Side-chain changes in an antibody against a glyoxalase-like protein

The target is a glyoxalase-like domain-containing protein from Actinomycetes: MSGDATAGLADLFERVTVMHATDRWADLAEDLIATLGTPKFSDDNAWAAWETLSLSDETDGPTWSLLARTSDLDAVATRAETLGWTVGEQEDGGHETRLPLRGPSGLAVIAYARRS

The starting antibody Fv, numbered sequentially along each chain (H: heavy, L: light, no prefix for target residues), is: VH: EVQLVESGGGLVQPGRSLRLSCAASGFTVSDNDMHWVRQAPGKGLEWVSGIDYEYDEIDYADSVKGRFTISRDNAKNSLYLQMNSLRAEDTALYYCAKASYFSRSRSYVMNYWGQGTLVTVSS VL: DIQMTQSPSSLSASVGDRVTITCRASQSISSFLNWFQHKPGKAPKLLIYGASRLQSGVPSRFSGSGSGTDFTLTISSLQPEDFATYYCQQDDSGPHYTFGQGTKLEIK

A model of the two together, with the target as the first chain:
């Protein structure tokens, strides 16, 4: 899990999952239930989460992103800037602060941490 | 279909203990934010305790801290509230609630509730 | 703890009236505020989440507004089934939540 030659963002992340955003949430949720089973949690309307995949209806952001849990958003921001990534604004949710990131090749990552 | 069924309420003397249970179906308790909320006779709703899924953090209302313990049992898919050192002011209808994540507000909202179990603390 | 203060504590109104209930948080909770309706013998029912978003199945006569510390629930034209107790509730920085003390809405 380590190596100074691979000092990217990965050692700052505790958990990484995939998020998909779609304007066809209800239809795709049914298909995903048929293939993956009952989600771990869902509001049955706009969000569902399985072990490694989450489904959202928020299409004003990236269609696919990585959700990456961290304990230190400032360290993530600093290292992402050093690596030439685009670092967005921190945004608070009910339990977590999110930091959107965009890699040089266009990979969308949403880092998040527990709000203090 | 999400369902929550509370049990374990009853009449108990002050200073005694009681354990409430909440049996869940339609979702996995350990994968969800879970809460206890109570309403004393003639009073409003009072949040009692909660446990979040993502961080396994537990918190309590000041009025019950040190006396009540929230817990869950994955094998029975159930949430518990252990109530020790009960007082007359703990008399209430106790609800179990599940919070869902609402992505549009990025908030965790108690949108599923049980029907409650009555605890009466009286000499 | 974030304290939630509702006003008024109770009010009487007639069918057809416009009713406004306010809620003040002791510190900013952004828009992390929910409104619940509670009738005797029933579980609380979610009306509004995220300060202003209407829950599925709730009539459009209910609306919410506000952010920061000051929030409002409005019922535009009161119906007989709306007589109940209403609670605001903050869900900022869970898992610790708090409710307002409630507003009892009675028929005049």
């Amino acid at each position: 899990m380590s190596g100074d030659a691979t000092a990217g963002l990965a050692d700052l992340f505790e958990r990484v999952t995939v998020m998909h955003a779609t304007d066809r949430w209800a239809d795709l949720a049914e298909d995903l239930i048929a293939t993956l089973g009952t989600p771990k949690f869902s509001d049955d309307n706009a969000w569902a989460a399985w072990e490694t995949l989450s489904l959202s209806d928020e299409t004003d952001g990236p269609t696919w992103s990585l959700l990456a849990r961290t304990s230190d958003l400032d360290a993530v921001a600093t290292r992402a800037e050093t690596l030439g990534w685009t670092v967005g604004e921190q945004e608070d949710g009910g339990h977590e602060t999110r930091l959107p990131l965009r890699g040089p090749s266009g990979l969308a990552v949403i880092a998040y941490a527990r709000r203090s | 279909e999400v369902q929550l069924v509370e049990s374990g309420g009853g009449l108990v003397q002050p200073g005694r203990s009681l354990r409430l249970s909440c049996a869940a179906s339609g979702f996995t308790v350990s994968d969800n934010d879970m809460h206890w909320v109570r309403q004393a006779p003639g009073k409003g709703l009072e949040w009692v305790s909660g446990i979040d899924y993502e961080y396994d953090e537990i918190d309590y209302a000041d009025s019950v801290k040190g006396r009540f313990t929230i817990s869950r049992d994955n094998a029975k898919n159930s949430l518990y509230l252990q109530m020790n050192s009960l007082r007359a002011e703990d008399t209430a209808l106790y609800y179990c609630a599940k919070a869902s994540y609402f992505s549009r507000s990025r908030s965790y909202v108690m949108n599923y509730w049980g029907q409650g179990t009555l605890v009466t603390v009286s000499s | 703890d974030i304290q939630m203060t509702q006003s008024p504590s109770s009010l009487s109104a007639s069918v057809g009236d416009r009713v406004t209930i306010t809620c003040r948080a002791s510190q900013s909770i952004s828009s992390f505020l929910n409104w619940f309706q509670h009738k005797p013998g029933k579980a609380p029912k979610l009306l509004i989440y995220g300060a202003s978003r209407l829950q599925s199945g709730v009539p459009s006569r209910f609306s919410g507004s506000g952010s920061g510390t000051d929030f409002t629930l409005t019922i535009s034209s009161l119906q007989p089934e709306d007589f109940a107790t209403y609670y605001c509730q903050q869900d900022d920085s869970g898992p610790h939540y708090t409710f307002g003390q409630g507003t009892k809405l009675e028929i005049k």

Every structure and binding effect here comes from a computer prediction, not a measurement.

The first mutant changes H:tyrosine 108 to phenylalanine, and is predicted to bind on par with the starting design. In CDR-H3, the tyrosine rests against His95 and hydrogen bonds to Glu96. Phenylalanine keeps the ring contact but has no hydroxyl for the bond, which suggests that the bond is dispensable. The starting design remains the template, the best design so far and the basis for the next mutant.

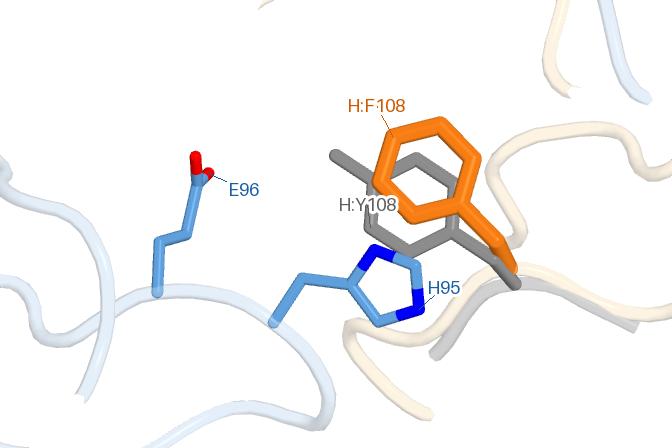
H:Tyr108 to phenylalanine beside His95 and Glu96, with the old side chain gray, the new one orange and target residues blue. Each close-up shows one of several predicted models, with close polar atoms joined by dashes; a bond that most other predictions lack is treated as absent in the text.

Next is H:glutamate 57 to phenylalanine in CDR-H2, which I'd call neutral for predicted binding. Glutamate forms a salt bridge with Arg114, whereas phenylalanine only lies against it. Rings can stack well on arginine, so this contact, along with a new one between H:Tyr55 and Tyr112, may offset the lost charge pair. The template stays.

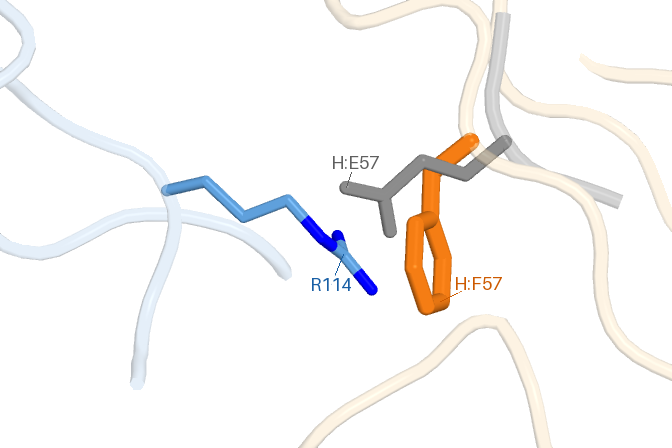
H:Glu57 to phenylalanine, with the target's Arg114.

Introduced into CDR-H3, H:serine 103 to asparagine is a predicted improvement. Serine touches Trp47 and hydrogen bonds to the backbone of Ala46. Asparagine keeps the Trp47 contact and trades that bond for bonds to Ser56, Glu58 and Arg98, while H:Arg106 gains a salt bridge with Glu58. A longer side chain that both donates and accepts hydrogen bonds seems well suited to this polar patch. This mutant becomes the template.

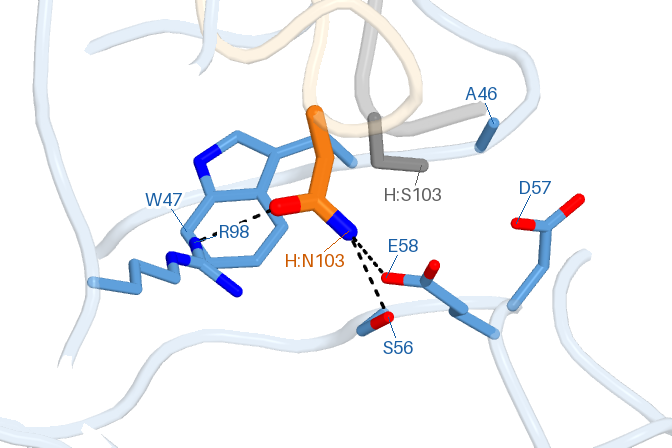
H:Ser103 to asparagine among Ala46, Trp47, Ser56, Asp57, Glu58 and Arg98.

With H:serine 107 changed to valine, modelled binding is maintained. The serine sits against Gly94 and His95 in a target loop, and valine makes no consistent contact. Either the serine adds little, or new contacts compensate, such as a hydrogen bond from L:Asp91 to His95. The substitution is not kept.

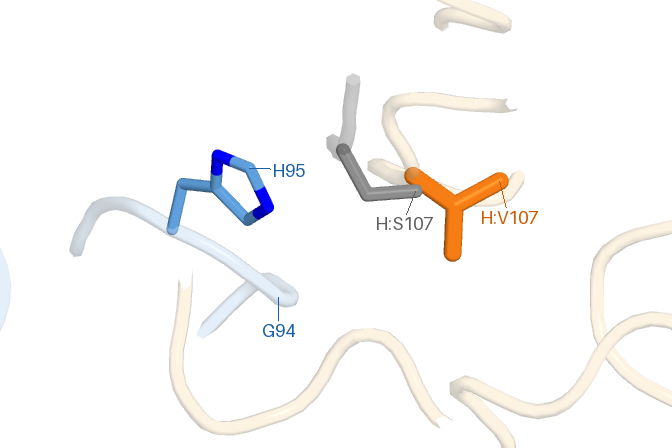
H:Ser107 to valine near Gly94 and His95.

If H:asparagine 32 were changed to alanine, binding would be expected to weaken. This CDR-H1 asparagine hydrogen bonds to the backbone of Lys40, on a target strand. Alanine cannot make that side-chain bond and only grazes Phe41, and H:Tyr101 loses its own contact with Phe41. The amide appears to help anchor the antibody here, and the template keeps it.

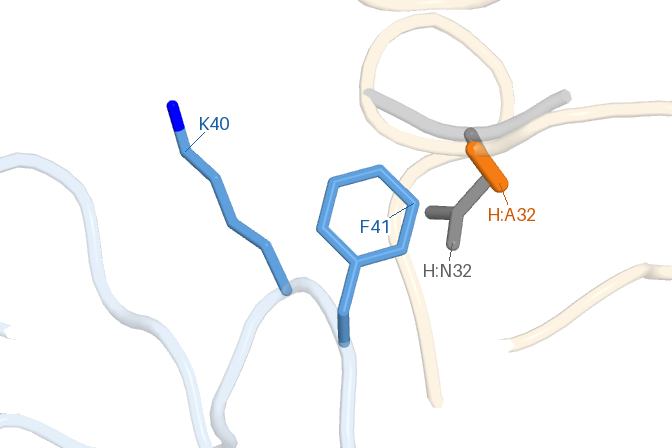
H:Asn32 to alanine, with Lys40 and Phe41.

The mutant combining H:arginine 104 to tyrosine with H:arginine 106 to asparagine is predicted to bind far more weakly than the template. These CDR-H3 arginines form salt bridges with Asp57 and Glu58, respectively. The mutant cannot be placed on the target with confidence, so its contacts are unknown. Removing both positive charges opposite an acidic loop is a plausible cause, though the blame cannot be divided. Both substitutions are dropped.

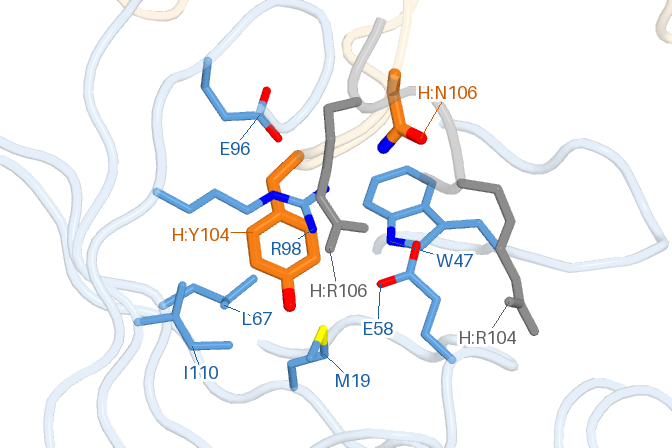
H:Arg104 to tyrosine and H:Arg106 to asparagine, with target residues including Trp47, Glu58, Glu96 and Arg98.

In CDR-L1, I'd call L:phenylalanine 32 to tyrosine neutral for modelled binding. Both rings lie against Gly93 and Gly94, where the lack of side chains lets a flat surface approach the backbone. Tyrosine adds a hydrogen bond to the backbone of the target's Asp92 but gives up the contact with Arg115. The exchange looks even, and the template is unchanged.

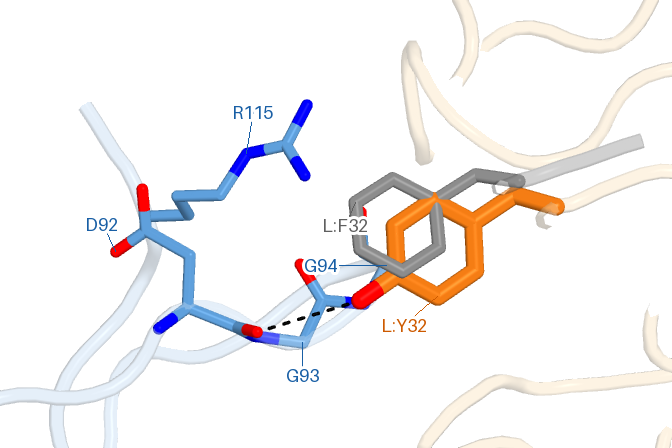
L:Phe32 to tyrosine beside the target's Asp92, Gly93, Gly94 and Arg115.

Changing H:serine 107 to tyrosine is predicted to be a major setback. Where serine nestles against Gly94 and His95, tyrosine only brushes Gly94. The interface also rearranges: H:Tyr101 leaves Trp47 and Arg98 for His95, and H:Ser100 loses a hydrogen bond to the Ser42 backbone. Since valine is tolerated, the likely problem is a ring too bulky for the space. Serine stays.

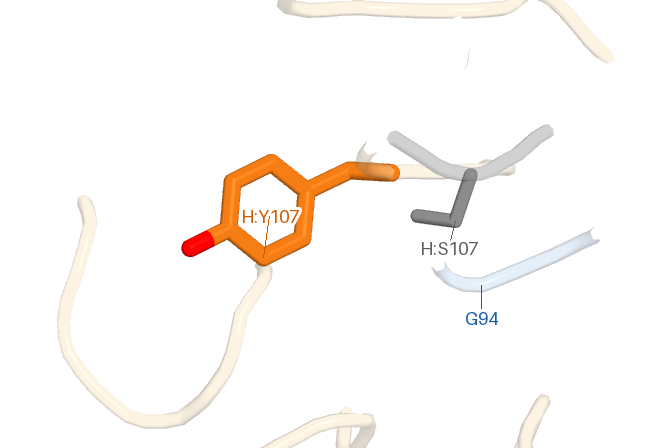
H:Ser107 to tyrosine near Gly94, with the earlier binder laid onto the new pose.

With H:arginine 104 to lysine and H:tyrosine 108 to phenylalanine applied together, computed binding is enhanced. Arginine has a salt bridge with Asp57, while lysine pairs with both Asp57 and Glu58 and touches Ala46. Phenylalanine retains the His95 contacts and adds Phe41. Meanwhile, H:Asn103 swaps its bonds to Glu58 and Arg98 for bonds to Asp43 and Ala46. Lysine's compact charged tip may fit the acidic loop better, but it is never tested alone, and the phenylalanine's earlier neutral result comes from a different template. The pair is carried forward as the new template.

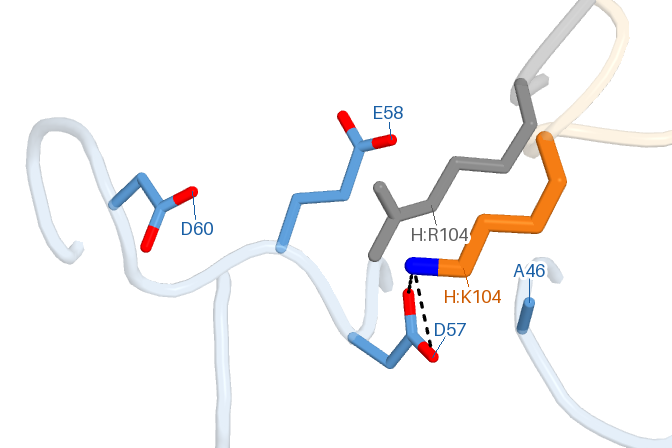
H:Arg104 to lysine, with Ala46, Asp57, Glu58 and Asp60.

If H:arginine 106 were changed to tryptophan and L:aspartate 92 to tyrosine, predicted binding would be badly compromised. Tryptophan spreads over Glu91, Asp92, Gly93 and Arg98 of the target but cannot replace the salt bridge to Glu58. In CDR-L3, tyrosine still contacts Arg115 but likewise loses a salt bridge. H:Asn103 also lets go of Asp43 and Ala46. Aromatic surface seems a poor trade for these charges, although either substitution could be responsible. Neither is kept.

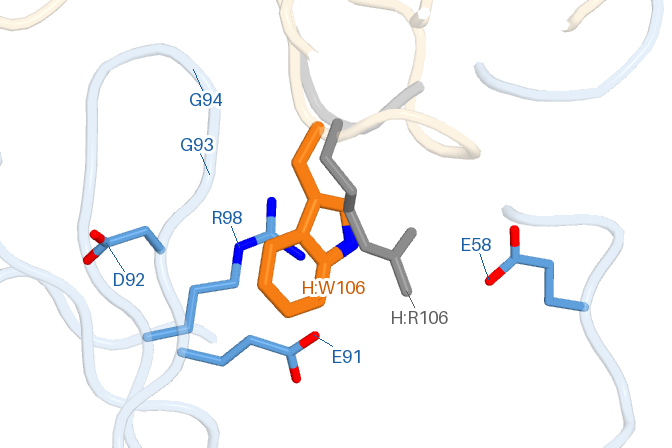
H:Arg106 to tryptophan among the target's Glu58, Glu91, Asp92, Gly93, Gly94 and Arg98.

The H:serine 100 to aspartate mutant is predicted to bind more strongly than the template. Serine makes only glancing contact with Phe41 and Ser42, whereas aspartate settles against Ser42. Nearby, H:Tyr101 gains a hydrogen bond to Glu96, and H:Asn103 gains one to Asp57. The aspartate forms no salt bridge with the target, so its own contacts explain little, and it may instead help position CDR-H3. This becomes the template.

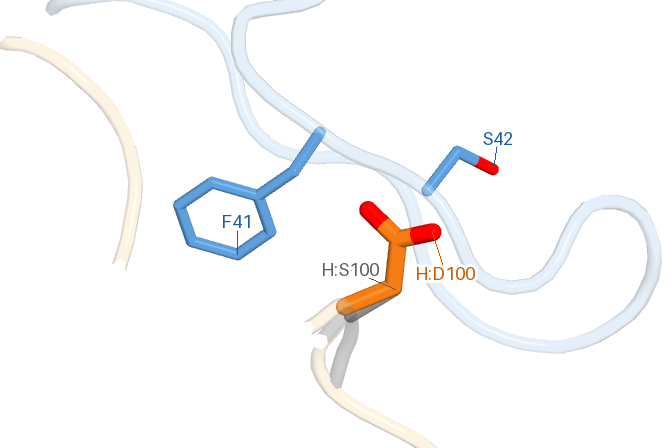
H:Asp100 in place of serine, beside Phe41 and Ser42.

As for H:tyrosine 101 to alanine, I'd call it a heavy loser for predicted binding. This CDR-H3 tyrosine fits against Phe41, Trp47 and Glu96 and hydrogen bonds to Glu96 and Arg98. Alanine has neither ring nor hydroxyl, and no reliable bound arrangement emerges. As the only change, it points to the tyrosine as a central anchor, which the template retains.

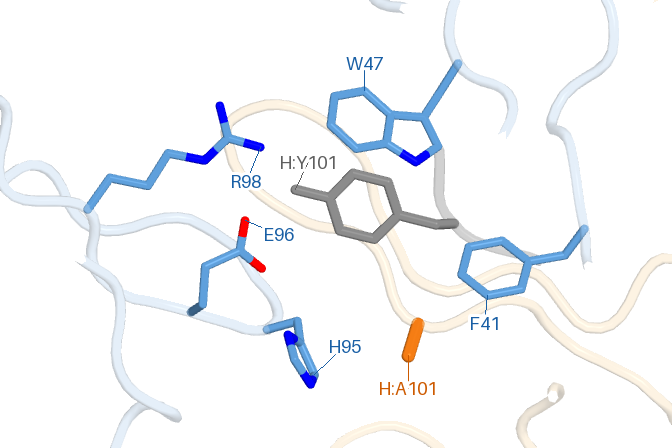
H:Tyr101 to alanine, laid onto the earlier design's pose, with Phe41, Trp47, His95, Glu96 and Arg98.

In CDR-H2, H:tyrosine 55 to isoleucine is an expected setback for binding. Tyrosine lies against Arg69 and Arg114 and hydrogen bonds to the Arg114 backbone. Isoleucine touches Glu14 and Arg69 but not Arg114, and the surrounding salt bridges reshuffle, with H:Glu57 losing its own. A flat ring with a polar tip probably suits these arginines better than a branched hydrocarbon does. The template is unchanged.

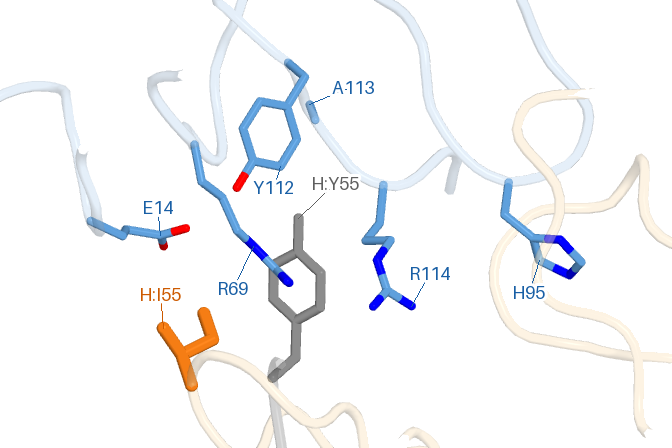
H:Tyr55 to isoleucine, with target residues including Glu14, Arg69, Tyr112 and Arg114.

With H:arginine 106 to methionine and H:serine 107 to proline applied, modelled binding is much reduced. In the template, the arginine pairs with Glu58 and makes backbone hydrogen bonds with Gly94 and His95, while the serine touches Gly94. How the mutant would sit is uncertain. Methionine removes the charge and proline restricts the backbone, so either could unsettle this stretch. Both are discarded.

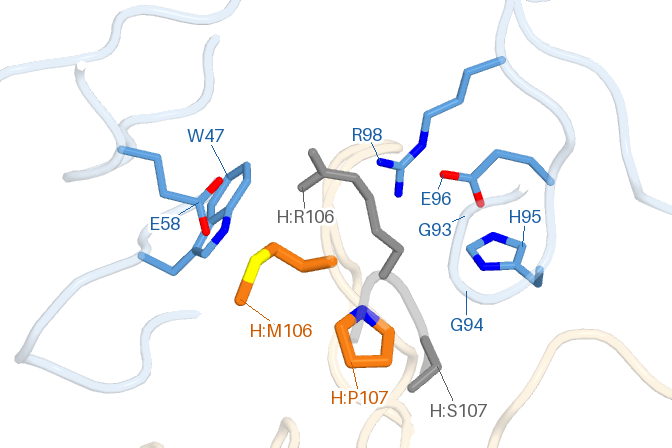
H:Arg106 to methionine and H:Ser107 to proline, with target residues including Glu58, Gly94, His95 and Arg98.

If H:asparagine 103 were returned to serine and H:arginine 106 changed to phenylalanine, binding would be expected to suffer greatly. Serine keeps only the Trp47 contact, losing the hydrogen bonds to Asp43, Ala46, Ser56 and Asp57. Phenylalanine preserves the backbone bonds to Gly94 and His95 and covers more of that loop, but the Glu58 salt bridge is gone. Undoing an earlier gain likely explains part of the drop, leaving the phenylalanine's share unclear. The template stands.

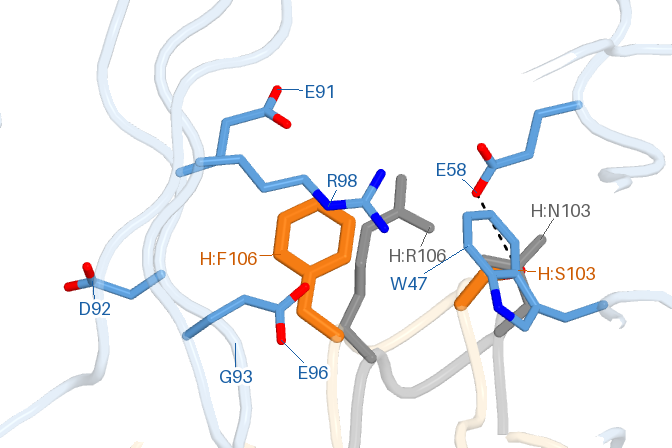
H:Asn103 to serine and H:Arg106 to phenylalanine, with target residues including Trp47, Glu58, Glu96 and Arg98.

The best design overall carries H:Asp100, H:Asn103, H:Lys104 and H:Phe108, all in CDR-H3. It has a confidently modelled interface and is predicted to bind far better than the start: VH: EVQLVESGGGLVQPGRSLRLSCAASGFTVSDNDMHWVRQAPGKGLEWVSGIDYEYDEIDYADSVKGRFTISRDNAKNSLYLQMNSLRAEDTALYYCAKADYFNKSRSFVMNYWGQGTLVTVSS VL: DIQMTQSPSSLSASVGDRVTITCRASQSISSFLNWFQHKPGKAPKLLIYGASRLQSGVPSRFSGSGSGTDFTLTISSLQPEDFATYYCQQDDSGPHYTFGQGTKLEIK

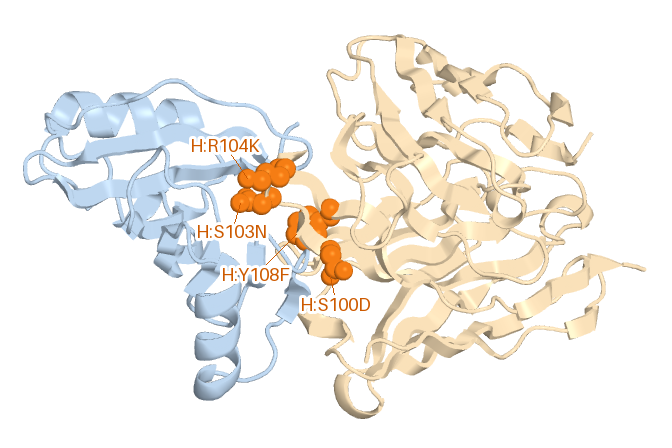
The final complex, with the target pale blue, the binder pale orange and side chains that differ from the start as orange spheres.

For this target, the predictions favor an interface centered on CDR-H3. They call for H:Tyr101 to bring a ring to Phe41 and Trp47 and a hydroxyl to Glu96 and Arg98, supported by aspartate at H:100 and a hydrogen-bonding amide at H:103. The acidic Asp57 and Glu58 appear to want positive partners, here H:Lys104 and H:Arg106. Every mutant lacking that arginine fares far worse in the models, though each also carries a second substitution.

Beyond that loop, the predictions favor the H:Asn32 amide against the Lys40 backbone and H:Tyr55 against Arg69 and Arg114. Charge pairs surround these anchors, including the untested H:Glu54 with Arg15 and Arg69, and L:Asp92 with Arg115. There is some freedom at H:57, and either phenylalanine or tyrosine serves at H:108 and L:32. The changes to avoid are trimming the anchors to alanine, putting a bulky ring at H:107, and giving up the positive charges in CDR-H3 for more aromatic surface.